# Reading a minibinder's interface with a GNAT acetyltransferase

The target is a GNAT family N-acetyltransferase from Nisaea.

Target sequence: MTAESPDVFVRPVSEDDAAEIVLLLNRIIDAKTYTAMNELMSVADQRHFIRTLPERAVYLAALDGQSGKLLGVQDCLPDKENGAHCDISTFVSLDVFRKGVGSALFERMIAYTSQFGYRQIRAVIRSTNMQALAFYRAAGFRLGRPSNGKTEAVYLLTD

Starting binder: MKKFYNEFFTSSDADYYYKSYEHLKDVVSEDPSVPQEEKDSVIEKYYLFKKMYENPELWDEFVQ

Predicted complex (target, then binder):
Amino acid sequence: MTAESPDVFVRPVSEDDAAEIVLLLNRIIDAKTYTAMNELMSVADQRHFIRTLPERAVYLAALDGQSGKLLGVQDCLPDKENGAHCDISTFVSLDVFRKGVGSALFERMIAYTSQFGYRQIRAVIRSTNMQALAFYRAAGFRLGRPSNGKTEAVYLLTD
Amino acid sequence: MKKFYNEFFTSSDADYYYKSYEHLKDVVSEDPSVPQEEKDSVIEKYYLFKKMYENPELWDEFVQ
């Protein structure tokens, strides 16, 4: 058997998610840096970020269906210079194995970003981050050439 | 998108933190209900992550 995706469900982020989001972000970066969590992003700052998101922003949480544990988050923020574009960030727990969390997030993200009228979703990825590059390529993003240590990836939304 | 289960990725360099704190700096600067010490903390983090965004080697050292 392979796992079915009913073990993962996706919903909008709320301010009550802030503490778990901060823990997730720090664990993804480096397990050794849990003691530096306050230097990266505080819970208070994450709560404020959630509370003040622009109207066309989308911020989604993926949760474990059994435990309710936060497995990942994904956001799309409107581009400041072009309202037809948004910028995506994806963070998935290192503890989660073979549950399709990133795919579950992005399937819902496509629906929201299409409804908001975006034409393009852009990701900026550190060129050495092979797992993120593979995720965005598999999700249908077209990757550009690396430049200054970063790779841009673009997903075109259809009308 | 089905069958792609690679869950160990992030755009986890300074880009995320820089852009998050750029947003927060703008919001807290315009909100008189935010205490000054919180504004100062957000502004300090904004410049910290801006520096790492512009100098990826510093980010690599910071997260080790």
């Amino acid at each position: 058997m392979t796992a079915e995706s009913p073990d993962v469900f996706v919903r909008p982020v709320s301010e009550d998610d802030a503490a778990e989001i901060v823990l997730l972000l720090n664990r993804i970066i480096d397990a050794k840096t849990y003691t530096a969590m306050n230097e990266l992003m505080s819970v208070a700052d994450q709560r404020h970020f959630i509370r003040t998101l622009p109207e066309r922003a989308v911020y989604l949480a993926a949760l474990d269906g059994q435990s309710g544990k936060l497995l990942g988050v994904q956001d799309c923020l409107p581009d400041k210079e072009n309202g037809a574009h948004c910028d995506i960030s994806t963070f998935v727990s290192l503890d989660v194995f073979r549950k399709g969390v990133g795919s579950a997030l992005f399937e819902r993200m496509i629906a929201y970003t299409s409804q908001f009228g975006y034409r393009q979703i852009r990701a900026v990825i550190r060129s050495t981050n092979m797992q993120a590059l593979a995720f965005y390529r598999a999700a249908g993003f077209r990757l550009g050439r690396p430049s200054n240590g970063k790779t841009e990836a673009v997903y075109l939304l259809t009308d | 998108m089905k069958k792609f289960y690679n869950e160990f990725f992030t755009s986890s360099d300074a880009d995320y933190y820089y852009k998050s704190y750029e947003h927060l700096k703008d919001v807290v600067s315009e909100d008189p209900s935010v205490p000054q010490e919180e504004k100062d903390s957000v502004i300090e983090k904004y410049y910290l992550f801006k520096k790492m965004y512009e100098n990826p080697e510093l980010w690599d050292e910071f997260v080790q």

Every structure and outcome here is a computed prediction, untested by experiment.

## Aromatic side chains across the interface

Problem: If E7D/F49L goes into the binder, is the complex more or less stable?

Solution: Less stable, by prediction. Binder Glu7 only grazes the target, while Phe49 rests on target Leu40. The variant has no reliable modelled placement, so contacts cannot say which mutation matters. The starting design remains the running best.

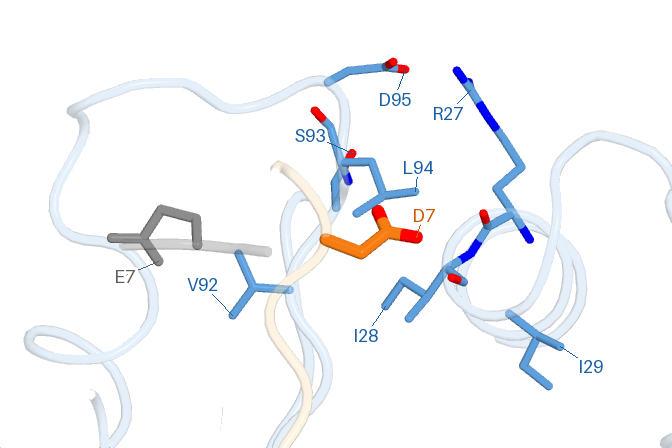
E7D overlaid on the earlier pose near target Val92 and Ser93, with the old side chain gray, the new one orange and target residues blue. These views use one predicted model apiece and draw its polar contacts as dashes; a bond that most other predictions lack is treated as absent in the text.

Problem: Does F9L/Y21I weaken the interaction?

Solution: Yes, the predicted weakening is large. Binder Phe9 lies against target Thr90, Val92, Ala132 and Phe135, and Tyr21 packs on target Met41 and hydrogen-bonds to Asp45. The replacements probably cover less surface, and isoleucine cannot make that bond. No dependable pose emerges.

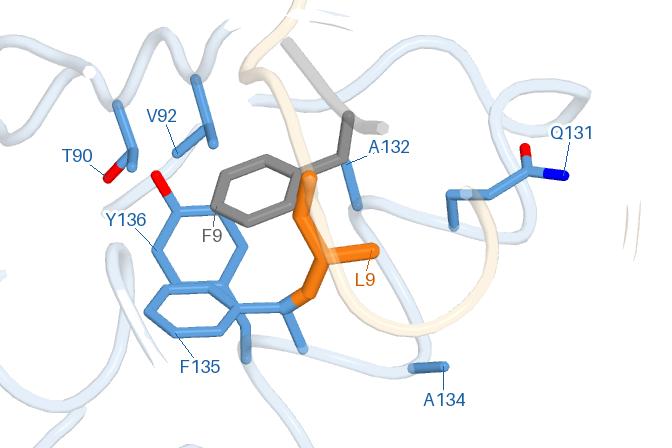
F9L with target Thr90, Val92, Ala132 and Phe135.

Problem: Which direction does binding move with D13N/Y17S/Y21S/F49N?

Solution: Sharply downward, as modelled. Binder Asp13 loses the charge that pairs with target Lys150, and small polar groups replace the rings covering target Ile29, Leu40 and Met41. That hydrophobic patch is probably left bare, though the variant's position is uncertain.

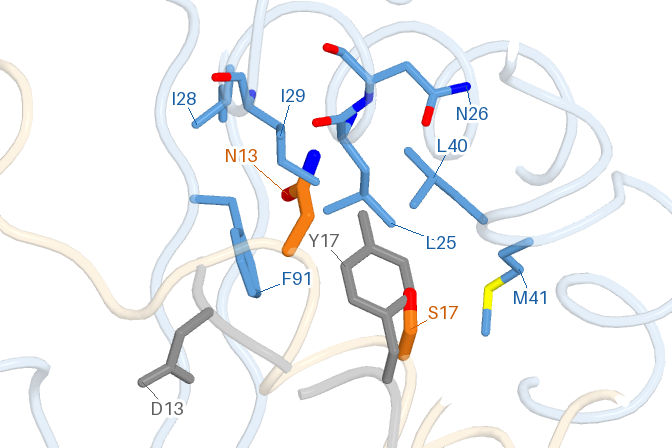
D13N and Y17S overlaid on the earlier pose near target Ile29, Leu40 and Met41.

Problem: Would F8L/F62L make the complex more or less stable?

Solution: Much more stable, by prediction. Binder Phe8 touches target Leu94, whereas Leu8 packs on Phe91 and Val92, bonding backbone to backbone with the latter. Binder Leu62 keeps target Leu40, trades Glu39 for Ile29, Tyr34 and Met37, and adds a backbone bond to Asp30. Smaller hydrophobic side chains may let the main chains approach. The pair carries forward as the running best.

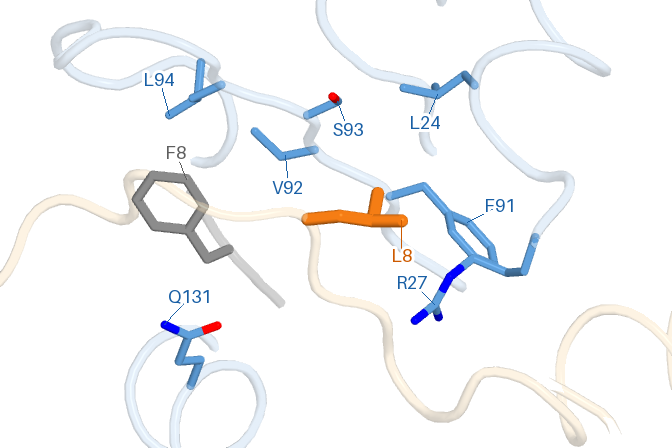
F8L with target Phe91, Val92 and Leu94.

## Helices 1 and 2 and the loop between them

Problem: Does T10Y/D15Y/S20V/Y53W weaken the interaction?

Solution: No, it is predicted to tighten, in a shifted pose. Binder position 10 moves from target Phe91 to Ile28. Tyr15 gives up a salt bridge with target Lys150 and joins Trp53 against target Val124. Binder Val20 adds target Met41 to its Phe49 contact. Extra nonpolar packing plausibly outweighs the lost charge pair. All four mutations enter the running best.

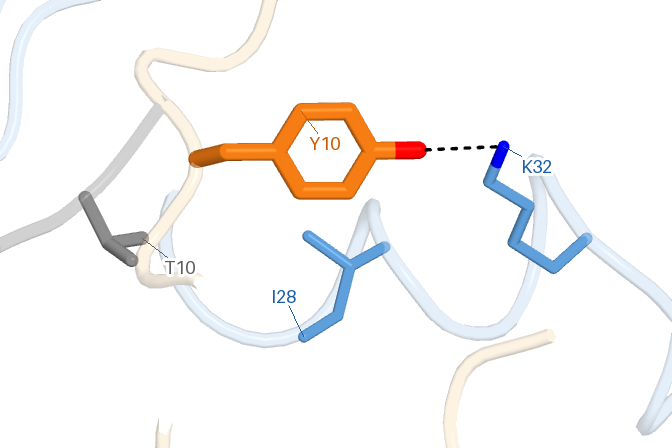
T10Y near target Ile28 and Lys32, with the old binder overlaid on the new pose.

Problem: Which way does binding move with N6V/Y10H?

Solution: Predicted binding stays flat. Binder Val6 reaches target Ala134 and Phe135, where Asn6 only brushed Leu94. His10 retains target Ile28 and adds a backbone bond to Asn129. The added contacts bring no clear benefit, and the running best stands.

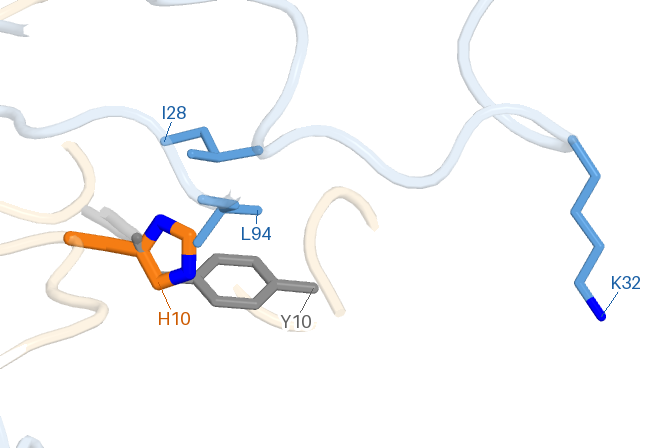
Y10H with target Ile28, Lys32 and Leu94.

Problem: With N6T/H23L, is the complex more or less stable?

Solution: The modelled complex is less stable. Binder Thr6 makes no lasting contact. Leu23 still packs on target Phe49 and Pro54 but loses Leu53, along with histidine's hydrogen bonds to the side chain and backbone of Thr52. This site seems to suit a residue that both packs and bonds.

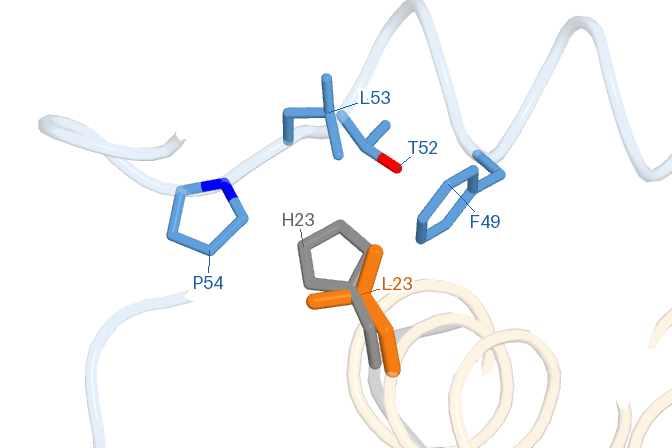
H23L with target Phe49, Thr52, Leu53 and Pro54.

Problem: Does F4L/E7S weaken the interaction?

Solution: No, it is essentially unaffected in the prediction. Binder position 4 has no persistent partner either way, and Ser7 drops the contact Glu7 makes with target Arg27. These side chains apparently contribute little, and neither mutation is kept.

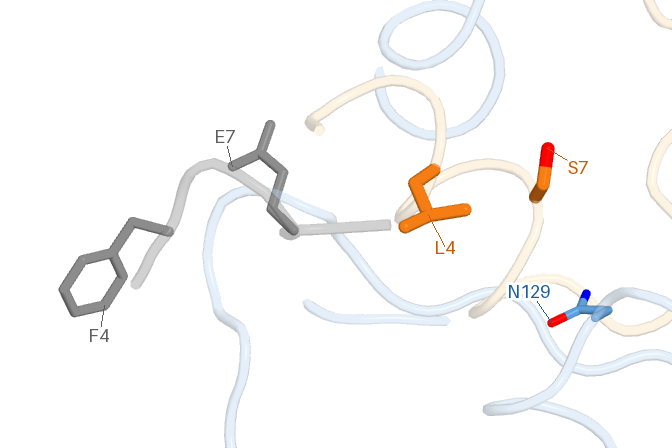
E7S and F4L near target Asn129, with the old binder overlaid on the new pose.

Problem: Where does binding go with E7K/F9T/L24E/V28H?

Solution: Downward, by prediction. Binder Lys7 trades target Arg27 for a backbone bond to Gln131. Thr9 leaves target Phe91, Val92 and Ala132 for Leu94 and Val96. Binder Glu24 hydrogen-bonds to target His48 and Phe49 but no longer packs on Asp45, and His28 leans on His48. The new polar contacts may not repay the lost hydrophobic burial.

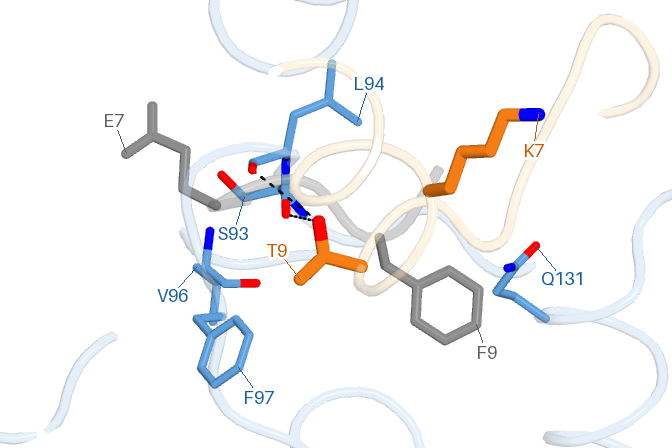
F9T and E7K near target Leu94, Val96 and Gln131, with the old binder overlaid on the new pose.

Problem: If the binder takes Y10F/E61K, is the complex more or less stable?

Solution: About equally stable, as computed. Binder position 10 leaves target Ile28 for Thr90, Val92, Gln131 and Ala132, while Lys61 just skims target Thr33. Moving the ring there is apparently not enough, and the running best is unchanged.

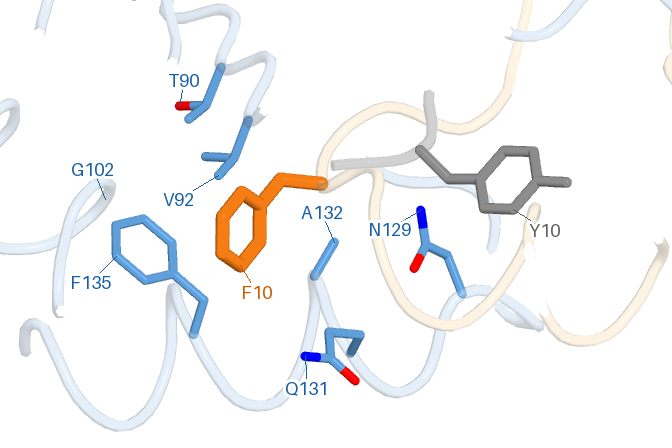
Y10F near target Thr90, Val92 and Ala132, with the old binder overlaid on the new pose.

## The target's strands and the binder's tail

Problem: Does S12D/Q64R weaken the interaction?

Solution: No, the predicted interaction tightens. Binder Ser12 touches target Arg126 and Asn129, whereas Asp12 lies along Val124, Ile125 and Arg126, bonding backbone to backbone with Val124. Binder Arg64 replaces a glancing contact with a backbone bond to target Ile28. Meanwhile binder Ser11 gains bonds to target Thr90 and Tyr136, and Asp13 pairs with target Arg27. The loop appears better seated, and this variant becomes the running best.

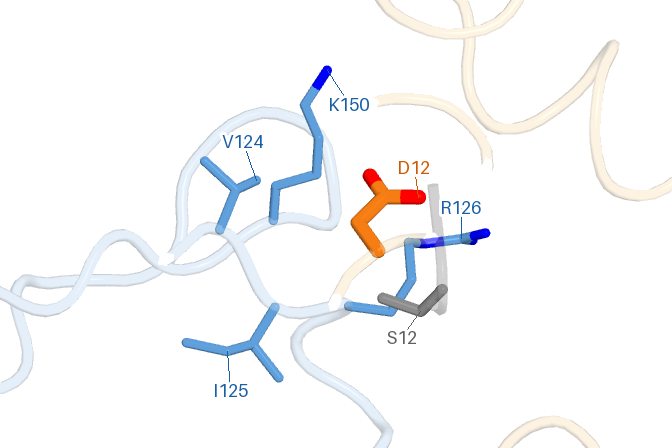
S12D near target Val124, Ile125 and Arg126, with the old binder overlaid on the new pose.

Problem: Which direction does binding move with S11A/V63A?

Solution: Steeply downward, by prediction. Binder Ala11 keeps target Phe91 but loses serine's bonds to Thr90 and Tyr136. Ala63 no longer reaches target Arg27 or Leu40. The pose shifts and binder Asp12 leaves target Val124, suggesting that the missing hydroxyl, the valine or both help hold the binder in register.

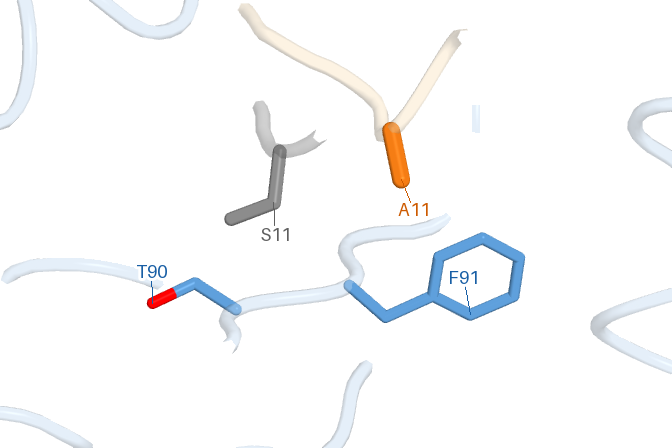
S11A near target Thr90 and Phe91, with the old binder overlaid on the new pose.

Problem: Would D12L/K19L/E38Q/W59L leave the complex more or less stable?

Solution: Far less stable, as modelled. Binder Leu12 abandons the target's Val124 strand for Thr90 and Phe91, and binder Ser11 loses its Thr90 bonds as the pose moves. Leu59 swaps target Leu40 for Tyr34, while binder positions 19 and 38 remain marginal. Leucine at 12 may seek nonpolar surface at the loop's expense.

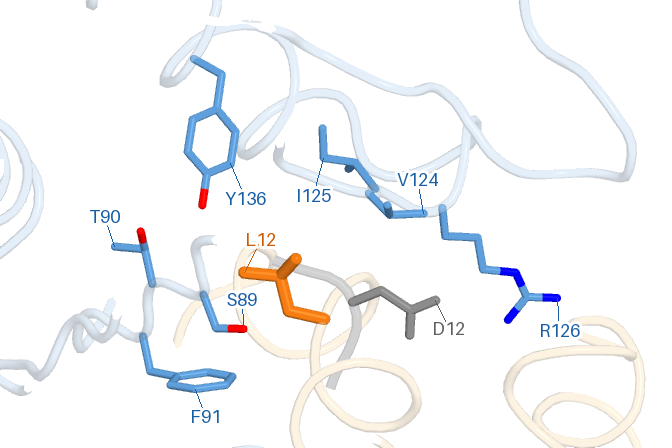
D12L with target Thr90, Phe91, Val124 and Arg126.

Problem: Does F49L/W59Q weaken the interaction?

Solution: Yes, it is predicted to weaken. Binder Leu49 retains target Leu40 and adds Met37, but Gln59 exchanges tryptophan's packing on Leu40 for a hydrogen bond to target Lys150. Binder Asp13 also switches from target Arg27 to Arg126. The polar gains probably cannot replace a large ring on this hydrophobic patch.

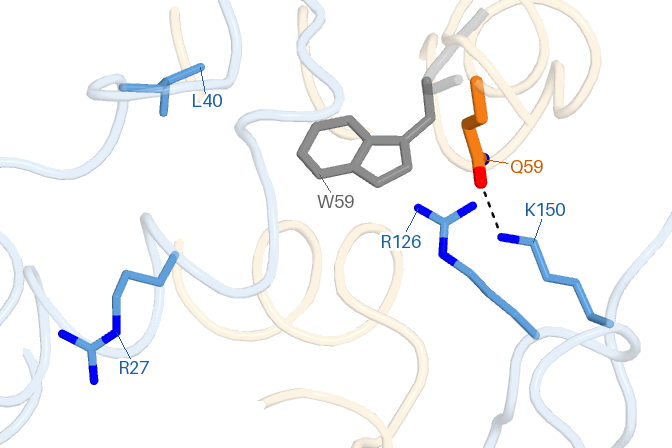
W59Q with target Arg27, Leu40, Arg126 and Lys150.

## The first loop and the helices around it

Problem: Which way does binding move with Y10F/Y21V/E54V/L62F?

Solution: Predicted binding falls a long way. In the running best, binder Tyr10 sits among target Thr90, Val92, Ala132, Phe135 and Tyr136, while Phe10 lies on Ile28 and Leu94. Val21 loses the bond to target Asp45, Val54 loses a backbone bond to target Asn148, and Phe62 keeps target Asp30 while adding Ile29. Y10F accompanied a neutral result earlier, so the cost may come from the other mutations or the reseated loop.

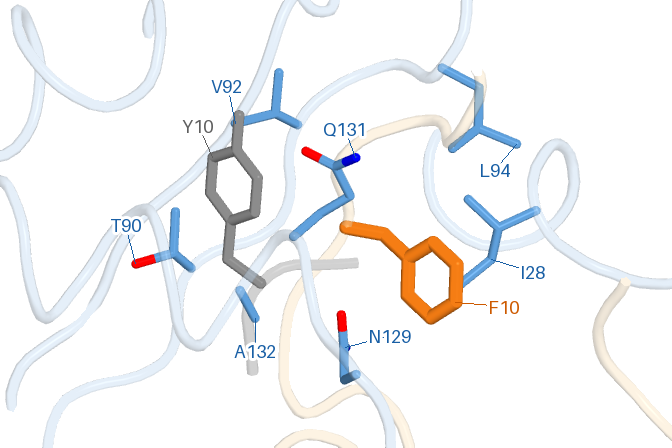
Y10F with target Ile28, Thr90, Val92, Leu94 and Ala132.

Problem: With Y5F/D12E/D60H/R64K, is the complex more or less stable?

Solution: Much less stable, by prediction. Binder Glu12 leaves target Val124 and bonds to Thr90 and Tyr136, the partners of binder Ser11, so length may matter as well as charge. Phe5 loses target Leu94, His60 loses the salt bridge to target Arg126, and Lys64 loses the backbone bond to target Ile28.

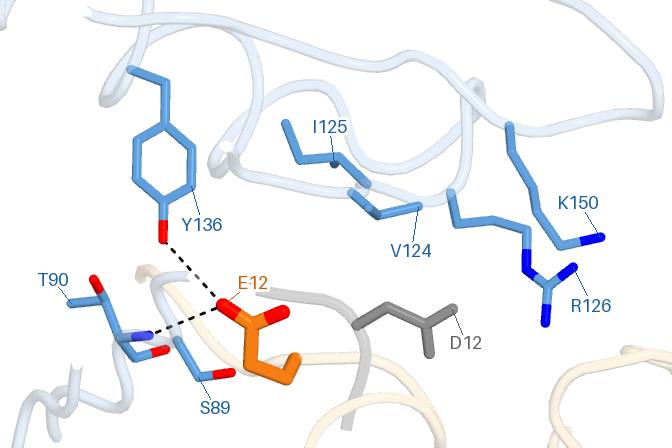
D12E with target Thr90, Val124, Arg126 and Tyr136.

Problem: Does L8P/V20I/E54L/R64Q weaken the interaction?

Solution: Yes, greatly, in a prediction that also shifts the pose. Binder Pro8 still touches target Leu94, and Ile20 keeps target Met41 and Phe49. Binder positions 54 and 64 lose their backbone bonds to target Asn148 and Ile28. Proline, rigid and lacking an amide hydrogen, may also distort the end of helix 1.

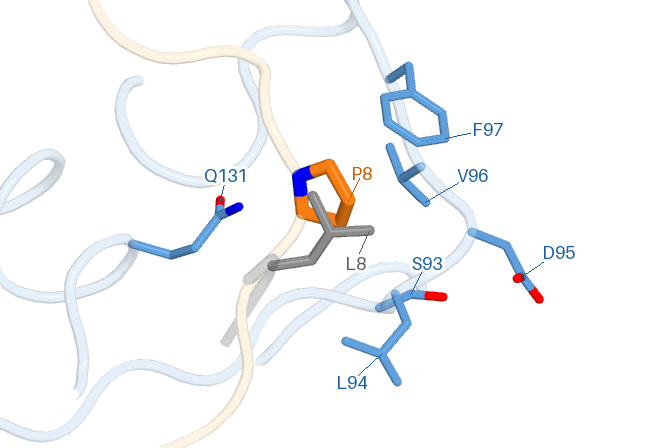
L8P near target Ser93, Leu94 and Val96, with the old binder overlaid on the new pose.

Problem: Where does binding go with Y10Q/D26L/L48A/F49Y?

Solution: Far downward, as computed. Binder Gln10 vacates the tyrosine's pocket for target Leu94, and Leu26 cannot form the salt bridge to target Lys80. Ala48 and Tyr49 turn from target Met37 and Leu40 toward Glu39. The pose shifts, probably because several anchors go together.

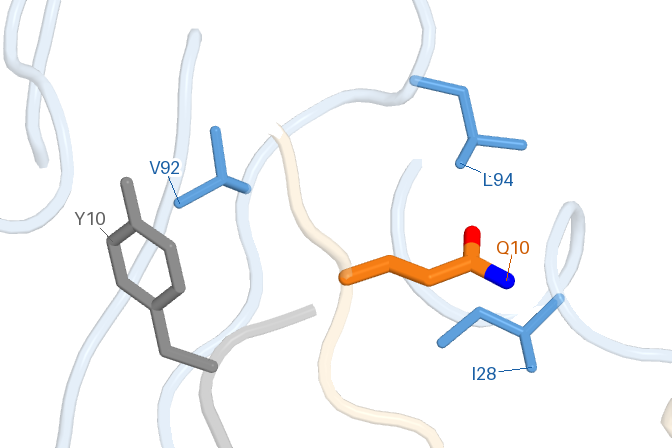
Y10Q near target Ile28, Val92 and Leu94, with the old binder overlaid on the new pose.

Problem: If L48F/E61P goes into the binder, is the complex more or less stable?

Solution: Far less stable, by prediction. Binder Phe48 adds target Leu40 to its Met37 contact, while Pro61 loses only faint contacts. These local changes do not explain the drop. Extra bulk or a proline in helix 4 may cause the shift in pose, which costs binder Asp12 its bond to target Val124.

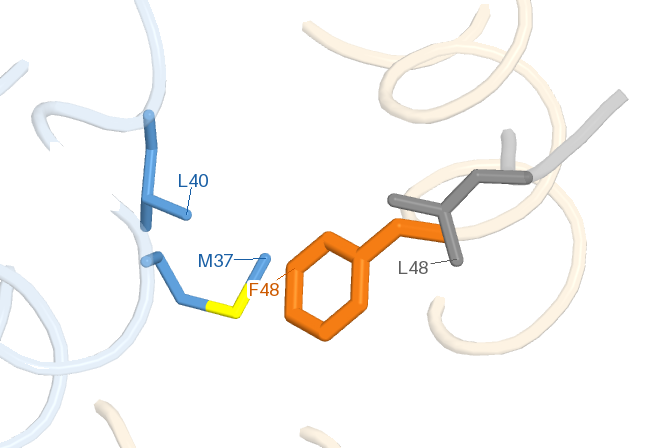
L48F with target Met37 and Leu40.

## The whole interface

The best design overall carries F8L/T10Y/S12D/D15Y/S20V/Y53W/F62L/Q64R. It has a confidently modelled interface and is predicted to bind far better than the start.

Final binder: MKKFYNELFYSDDAYYYYKVYEHLKDVVSEDPSVPQEEKDSVIEKYYLFKKMWENPELWDELVR

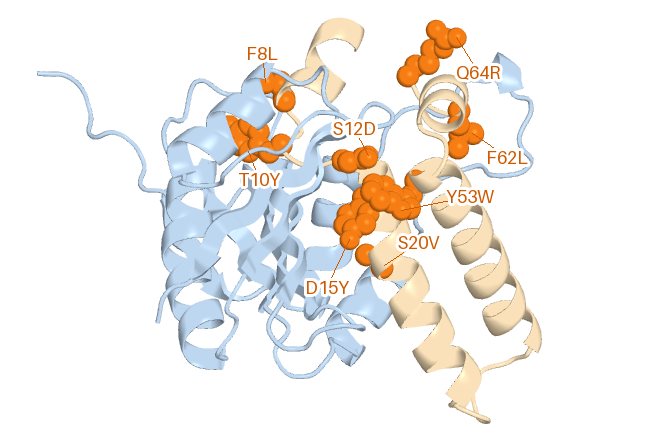
The final complex, with the target pale blue, the binder pale orange and side chains that differ from the start as orange spheres.

Because the mutations come in groups, each position's role is an inference. The predictions favor a binder loop seated against the target's strands: aromatic Tyr10 near target Val92 and Phe135, the small Ser11 hydroxyl by target Thr90 and Tyr136, and short, acidic Asp12 along target Val124 to Arg126.

They also favor hydrophobic cover, with binder Tyr17, Val20, Tyr21, Phe49 and Trp59 over target Leu40 and Met41, and binder Tyr15 and Trp53 on target Val124. Leucine suits binder positions 8 and 62, and Arg64 accompanies a backbone bond at the tail. Binder Tyr21 and His23 supply hydrogen bonds to target Asp45 and Thr52, while binder Asp13, Asp26 and Asp60 meet positive target residues.

The predictions disfavor stripping the rings from the hydrophobic patch, lengthening binder position 12, removing the Ser11 hydroxyl and placing proline in the helices. Above all, they favor keeping the loop in register, since new contacts elsewhere do not make up for displacing it.